A nanobody against a colicin immunity protein

The surface covered by this nanobody lay on a colicin immunity protein from Enterobacterales. It consisted of two helical stretches, where methionines and a phenylalanine sat among charged side chains, and an adjoining loop rich in aspartate and glutamate. Nothing here was measured in the laboratory: both the structures and the effects on binding were computed.

Target sequence: MSIYLKDYIDSFIEKKITADEFADSYMSKWKCERDGNLLEKDEDHLSELLSSTFCLADMYNPDDDREEYELNEDQLRDGINKLVLDYLTKK

Starting nanobody: QVQLVESGGGLVRPGGSLRLSCAASGSISDNSRRGWYRQAPGKQRELVARILGYLRTLYADSVKGRFTISRDNAKNAVYLQMNSLKPEDTAVYYCNAKERFGGGEEYWGQGTQVTVSS

Structure prediction before any mutation:
């Protein structure tokens, strides 16, 4: 189940989908899996990656009126790359 | 097409409270940016409070601790709870909505007057 969320992350990191497409779709799917009680079945490290990615996606603002805590596309991708690296090195 | 309508403004004494409501007609994404701005006579419109998506709120320094923005997506509504009101809070208050994705459509309400006076 969580494979869909991880696939979105990989596709965005690999630049196969845009930041707008990723953020909108990822957050929608994450909420769907939360409401279906599917997220609680994930291994702890994967669950942490997926939840932290939701938080970064929610801070993404594609417009020029970003506040300091808000992310542009490059900052979003960089933040998610760091989370993925942490996930891969802490397994 | 989306229309925003503010309500809840009025006259209140210093130290009082008001709750503004912003009702939307039409469809706005649950992850949209929602906000309250205000404009006092002779001044530029300024941000009061904003929700970016699901998790983050931002407040102007002048209202922190006194004002609270909240969102009810089921009712397609946004609220501004204003406590400990000061004469400096007197302004027309506008609600704002902006879609984050798909072209970034932005909507404004007509405004509601808040007057804080002895």
């Amino acid at each position: 189940m969580s494979i869909y969320l991880k696939d979105y992350i990989d596709s965005f990191i690999e630049k196969k989908i845009t930041a707008d497409e990723f953020a909108d779709s990822y957050m929608s799917k994450w909420k769907c899996e939360r409401d279906g009680n599917l997220l609680e079945k994930d291994e702890d490290h994967l669950s942490e990656l997926l939840s932290s990615t939701f938080c970064l996606a929610d801070m993404y603002n594609p417009d020029d009126d970003r506040e300091e805590y808000e992310l542009n596309e490059d900052q979003l991708r960089d933040g998610i790359n760091k989370l993925v690296l942490d996930y891969l090195t802490k397994k | 097409q989306v229309q925003l309508v503010e309500s809840g403004g009025g006259l209140v004494r210093p130290g009082g409270s008001l709750r503004l409501s912003c009702a939307a007609s039409g469809s706005i994404s649950d992850n949209s940016r929602r906000g309250w701005y205000r404009q006092a006579p002779g001044k530029q419109r300024e941000l009061v409070a904003r929700i970016l998506g699901y998790l983050r709120t931002l407040y102007a320094d002048s209202v922190k601790g006194r004002f609270t923005i909240s969102r009810d997506n089921a009712k397609n509504a946004v609220y501004l709870q204003m406590n400990s009101l000061k004469p400096e809070d007197t302004a027309v208050y506008y609600c704002n909505a902006k879609e984050r994705f798909g072209g970034g459509e932005e909507y404004w309400g007509q405004g509601t007057q808040v007057t804080v006076s002895s």

Residues are numbered sequentially along each chain, not by an antibody convention. Each mutant was made from, and compared with, the best design so far, called the incumbent.

1. Asp30→His changed a CDR1 residue that only grazed the target's Lys31. The mutant ranked far worse, and the model could not place it on the target with confidence. Losing a negative charge near the lysine may have mattered, though so faint a contact hardly explained so large a drop.

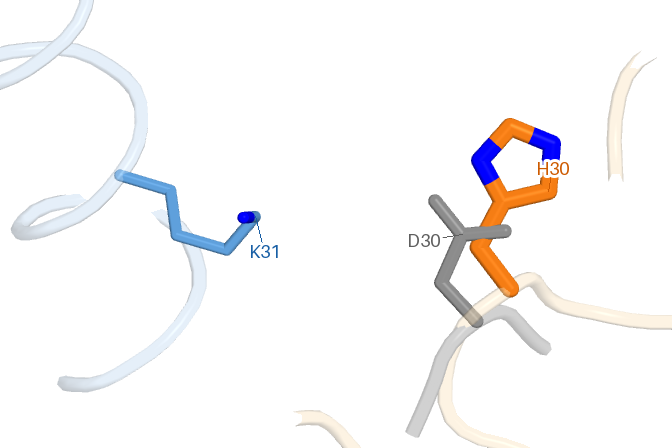
Asp30→His near the target's Lys31, with the old side chain in gray, the new one in orange and target residues in blue. Dashes in these pictures mark polar contacts in a single prediction; the description keeps to bonds found in a majority of the models.

2. Leu52→Arg, in CDR2, replaced a side chain that rested against the target's Met59, Asn61 and Glu70. Computed binding went down sharply, and no reliable complex emerged. Arginine might seem a natural partner for Glu70, but its long, charged side chain probably fitted poorly in the space that leucine had filled.

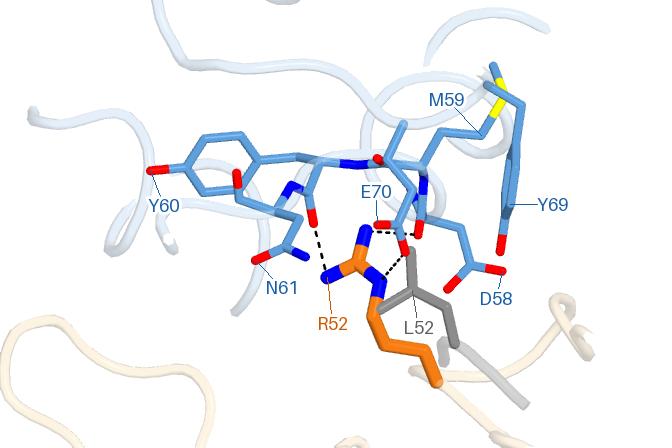
Leu52→Arg among the target's Met59, Asn61, Glu70 and their neighbors.

3. Asp30→Ile put a branched hydrophobic residue at the CDR1 position that brushed the target's Lys31. This mutant was predicted to bind worse, and its placement was uncertain. Histidine and isoleucine share little except the absence of aspartate's negative charge, which suggested that the charge was useful here.

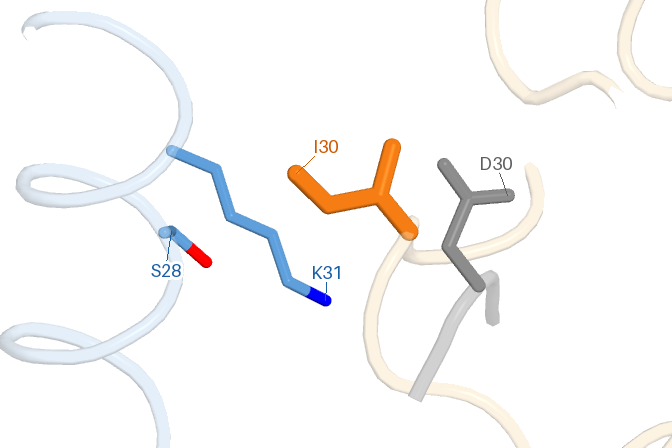
Asp30→Ile beside the target's Ser28 and Lys31.

4. Phe101→Leu shrank a CDR3 side chain that lay against the target's Asp20, Ala23, Asp24, Met27 and Tyr60. By the model, the mutant was much less likely to bind, and it had no dependable docked structure. The phenyl ring had bridged a helix and the start of the loop, and leucine presumably lacked the broad, flat face needed to do the same.

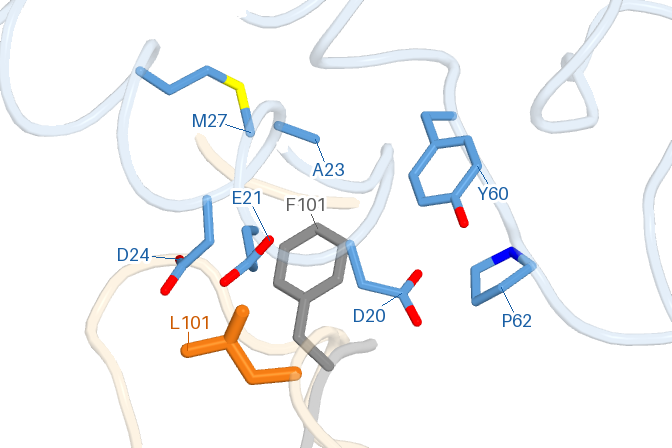
Phe101→Leu with the target's Asp20, Ala23, Asp24, Met27, Tyr60 and nearby residues.

5. Gly104→Arg added a side chain at a CDR3 position that had made no consistent contact with the target. The mutant ranked better and became the incumbent. Arg104 lay against the target's Pro62, while the binder's Lys98 gained a salt bridge to Asp65 and its Asn31 met Met27. Some contacts were lost, including the salt bridge from the binder's Arg50 to Glu70 and the packing of its Leu52 and Arg56 on Met59. Extra reach and a positive charge beside an acidic loop plausibly outweighed those losses.

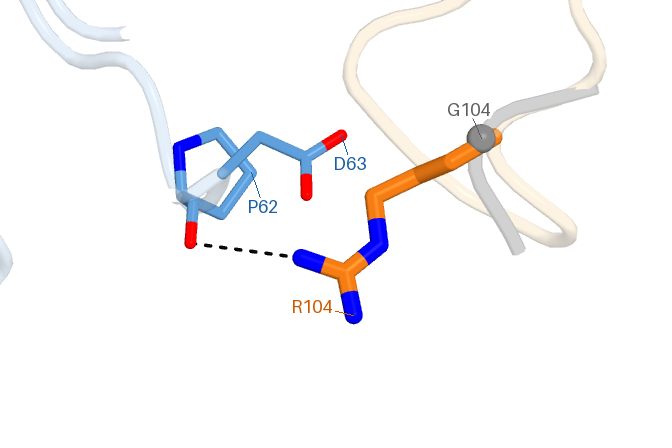
Gly104→Arg next to the target's Pro62 and Asp63.

6. Arg56→Tyr altered a CDR2 residue that, in the incumbent, leaned only on the target's Tyr69. The mutation was computed to be favorable and was carried forward with Arg104. Tyr56 packed against the target's Asp58, Met59 and Tyr69 and hydrogen-bonded to the backbone of Cys55. The binder's Arg50 recovered its salt bridge to Glu70, and its Leu52 shifted from Tyr69 back to Met59. The arginine had formed no salt bridge, so a ring that could both cover surface and offer a hydrogen bond probably used the site more fully.

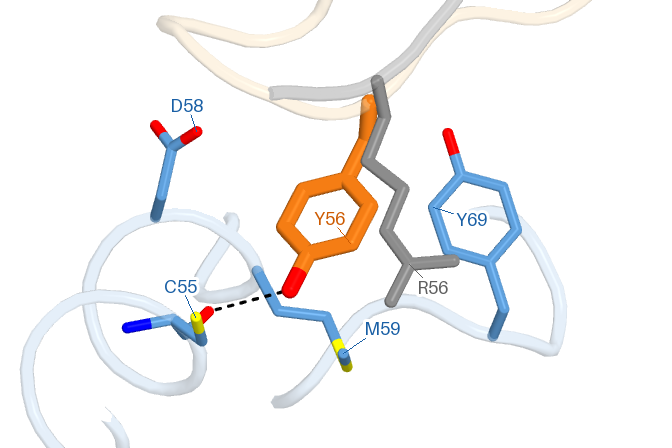
Arg56→Tyr with the target's Cys55, Asp58, Met59 and Tyr69.

7. Arg33→Lys kept the positive charge of a CDR1 residue that formed a salt bridge with the target's Asp65. Computed binding went up, and Lys33 joined Tyr56 and Arg104 in the incumbent. The lysine paired with both Asp63 and Asp65 and hydrogen-bonded to Asn61. The binder's Arg50 also reached Asp65, and its Arg100 settled against Pro62. Lysine's compact ammonium group seemed to fit among these loop side chains more neatly than arginine's wide guanidinium group.

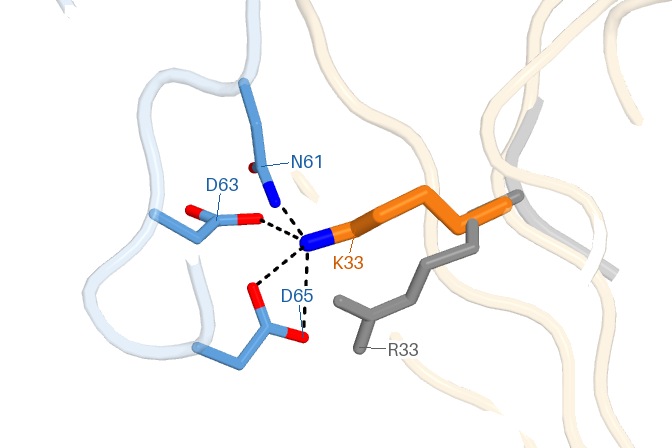
Arg33→Lys facing the target's Asn61, Asp63 and Asp65.

8. Leu55→Tyr enlarged a CDR2 residue that touched the target's Phe54, Cys55 and Asp58 and used its backbone to hydrogen-bond to Asp58. The mutant ranked worse. Tyr55 kept the backbone bond and the Phe54 contact and added a hydrogen bond to the target's Lys31, but no longer packed on Cys55 or Asp58. The binder's Tyr54 and Tyr56 also lost their packing on Asp58, and Tyr56 traded its bond to Cys55 for others. The larger ring apparently loosened the fit of CDR2, which new hydrogen bonds did not make up for.

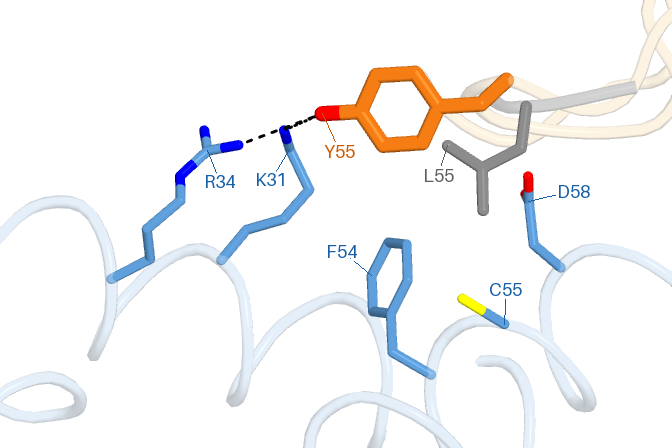
Leu55→Tyr with the target's Lys31, Arg34, Phe54, Cys55 and Asp58.

9. Leu52→Asp placed a short acidic residue where leucine had contacted the target's Met59, Asn61 and Glu70. This was computed to be strongly unfavorable. Asp52 hydrogen-bonded to the target's Tyr69 but sat close to the negative charge of Glu70. The binder's Lys33 abandoned Asn61, Asp63 and Asp65 and paired with Glu70 instead. Repulsion probably contributed, but since arginine had also fared badly, the loss of a well-fitting hydrophobic side chain was the likelier common cause.

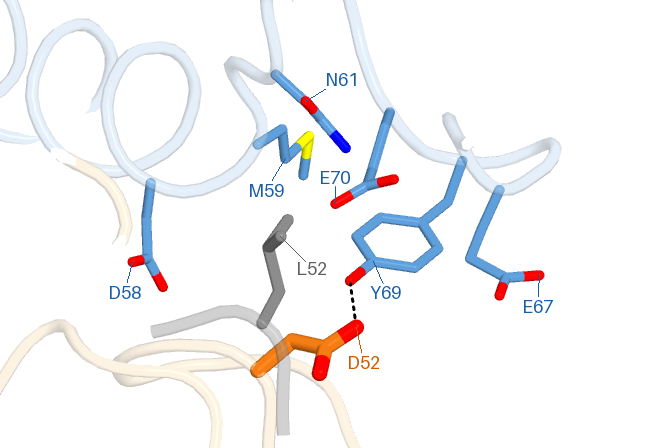
Leu52→Asp with the target's Met59, Asn61, Tyr69, Glu70 and their neighbors.

10. Lys33→Met removed the charged tip that had engaged the target's Asn61, Asp63 and Asp65. The model made this mutant less likely to bind. Met33 made only glancing contact with Asn61 and Asp65, and the binder's Arg100 left Pro62, although its Lys98 picked up Asp65 and its Asn31 gained hydrogen bonds. Methionine is similar to lysine in size, so the result pointed to the value of the ammonium group.

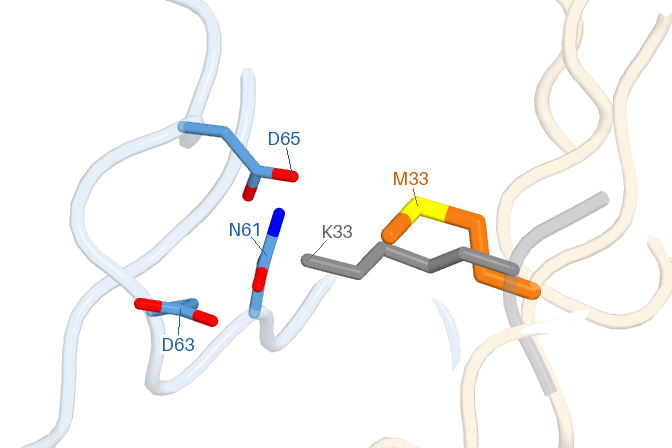
Lys33→Met facing the target's Asn61, Asp63 and Asp65.

11. Arg100→Asn shortened a CDR3 residue that formed a salt bridge with the target's Asp58, hydrogen-bonded to the backbone of Asp58 and Tyr60, and lay on Pro62. The mutant was predicted to bind far worse, with no trustworthy binding geometry. Asparagine can donate hydrogen bonds, but it is neutral and was probably too short to reach the same partners.

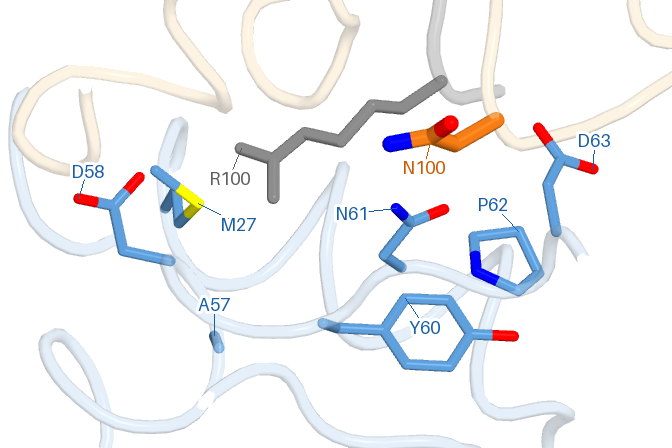
Arg100→Asn with the target's Asp58, Tyr60, Pro62 and surrounding residues.

12. Leu58→Trp put a large ring at a CDR2 position that rested on the target's Glu67. The ranking was essentially unchanged, and the incumbent kept its leucine. Trp58 preserved the packing and added a hydrogen bond to Glu67. The site may have been exposed enough to accept bulk, with the new bond merely replacing one to water.

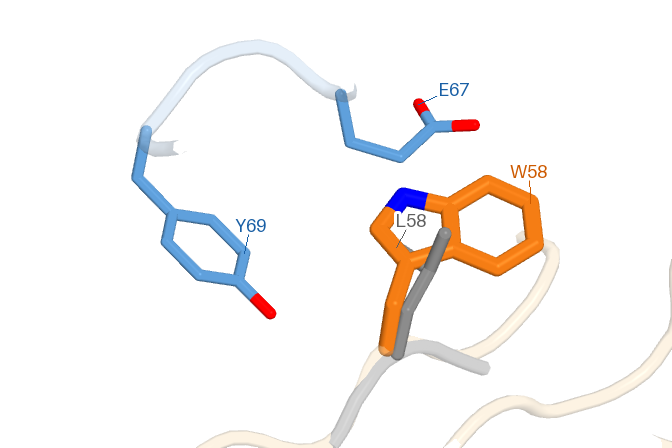
Leu58→Trp beside the target's Glu67 and Tyr69.

13. Tyr54→Lys replaced a CDR2 ring that packed against the target's Met27, Lys31, Phe54 and Asp58. In the incumbent, this tyrosine also hydrogen-bonded to Lys31 and, through its backbone, to Asp58. Computed binding fell steeply. Lys54 retained the Phe54 contact and the backbone bond, lost the rest, and brought its positive charge near the target's Arg34. The binder's Tyr56 also lost its bond to Cys55. Reduced packing and repulsion probably both counted: an acidic target can still have locally basic patches.

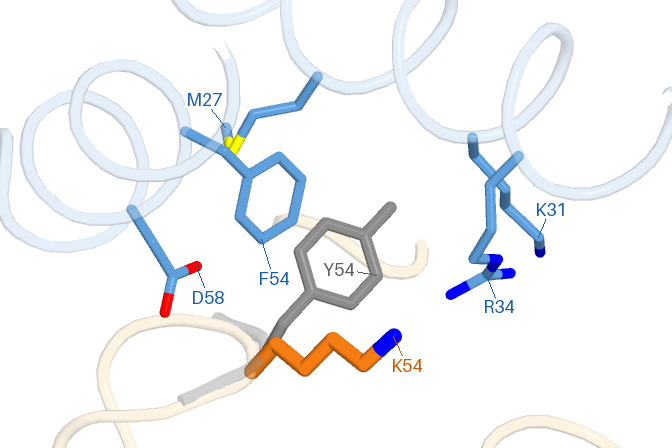
Tyr54→Lys with the target's Met27, Lys31, Arg34, Phe54 and Asp58.

14. Arg100→Lys conserved the charge of the CDR3 residue that held the target's Asp58, Tyr60 and Pro62. The mutant ranked worse than the incumbent. Lys100 still touched Pro62, but the salt bridge and the hydrogen bonds to the target's backbone disappeared, and the binder's Phe101 lost contact with Met27. Together with the larger drop for asparagine, this suggested that length and charge helped, but that the full network needed arginine's planar array of hydrogen-bond donors.

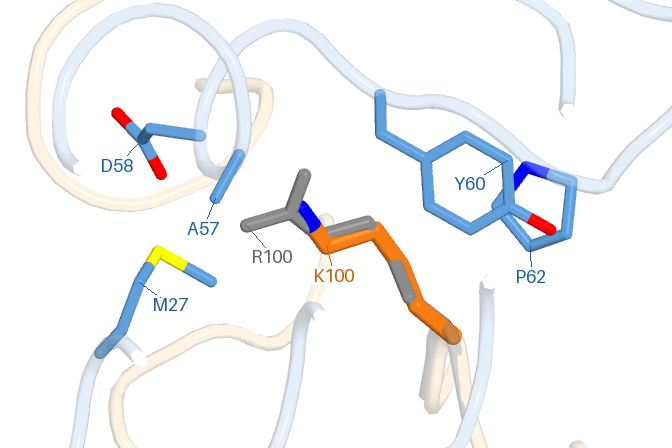
Arg100→Lys with the target's Met27, Ala57, Asp58, Tyr60 and Pro62.

15. Lys33→Gln offered a neutral polar group in place of the lysine that bonded to the target's Asn61, Asp63 and Asp65. The mutation was computed to be unfavorable. Gln33 kept only a hydrogen bond to Asp65. As in the methionine mutant, the binder's Lys98 and Asn31 gained contacts while its Arg100 left Pro62, and here Arg104 also lost a salt bridge that it had by then formed with Asp63. Hydrogen bonding alone seemed unable to replace a positive charge.

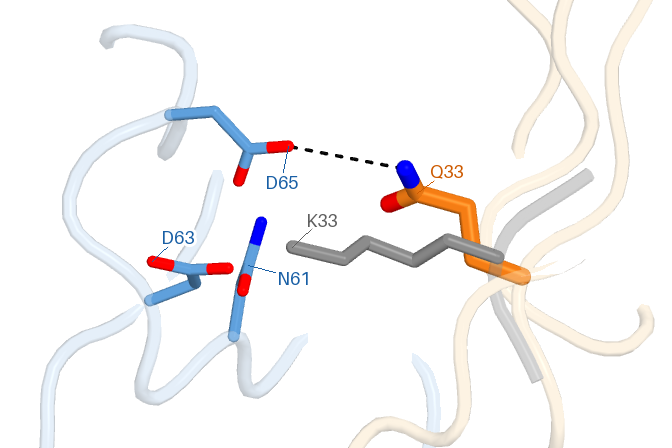
Lys33→Gln facing the target's Asn61, Asp63 and Asp65.

16. Leu52→Met exchanged one hydrophobic side chain for another at the CDR2 site against the target's Met59, Asn61 and Glu70. The mutant was predicted to bind worse. Met52 still touched Asn61 and Glu70 but missed Met59. The penalty was smaller than for either charged replacement, suggesting that this site favored a nonpolar residue, and leucine's branched shape in particular.

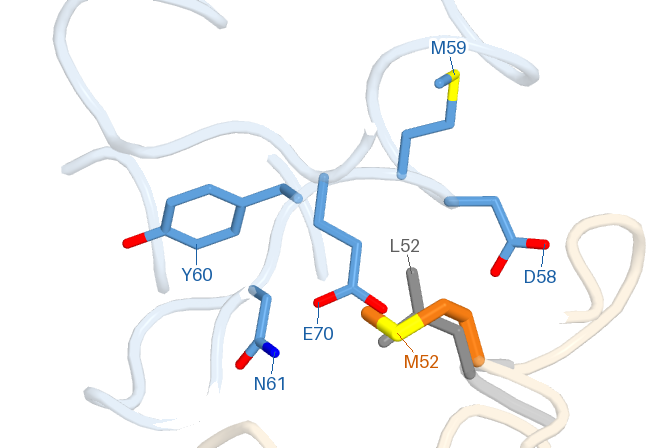
Leu52→Met with the target's Met59, Asn61, Glu70 and their neighbors.

The best design overall was the incumbent established by mutant 7, carrying Arg33→Lys, Arg56→Tyr and Gly104→Arg. It ranked far better than the starting nanobody, and its interface was modelled with confidence. In that structure, the binder's Asp30 formed a salt bridge with the target's Lys31, and its Arg104 paired with Asp20 and Asp63.

Final nanobody: QVQLVESGGGLVRPGGSLRLSCAASGSISDNSKRGWYRQAPGKQRELVARILGYLYTLYADSVKGRFTISRDNAKNAVYLQMNSLKPEDTAVYYCNAKERFGGREEYWGQGTQVTVSS

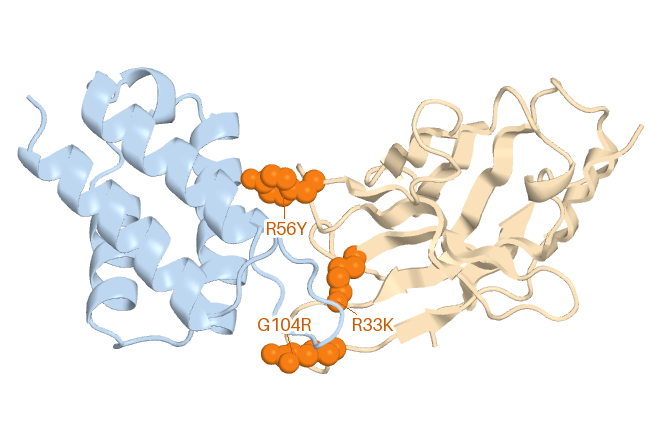
The whole final complex, with the target in pale blue, the binder in pale orange and the side chains that differ from the start as orange spheres.

The predictions favored a binder that met the target's helices with well-fitted rings and leucines. Phe101 covered the patch around the target's Ala23, Met27 and Tyr60. In CDR2, Tyr54, Leu55 and Tyr56 lay along the target's Phe54, Cys55, Asp58 and Met59, with Leu52 against Met59 and Asn61. The binder's position 58 accepted either leucine or tryptophan.

Toward the acidic residues, the predictions favored positive side chains of particular shapes: lysine at 33 for the target's Asn61, Asp63 and Asp65, arginine at 100 for Asp58 and the nearby backbone, and arginine at 104 beside Pro62. The binder's Arg50 and Lys98 also contacted the loop but were never varied. At the binder's position 30, aspartate was preferred, facing the target's Lys31. The changes to avoid, by these predictions, were either charge at the binder's position 52, a positive charge at 54, a bulky ring at 55, a smaller side chain at 101, and a neutral residue at 30, 33 or 100.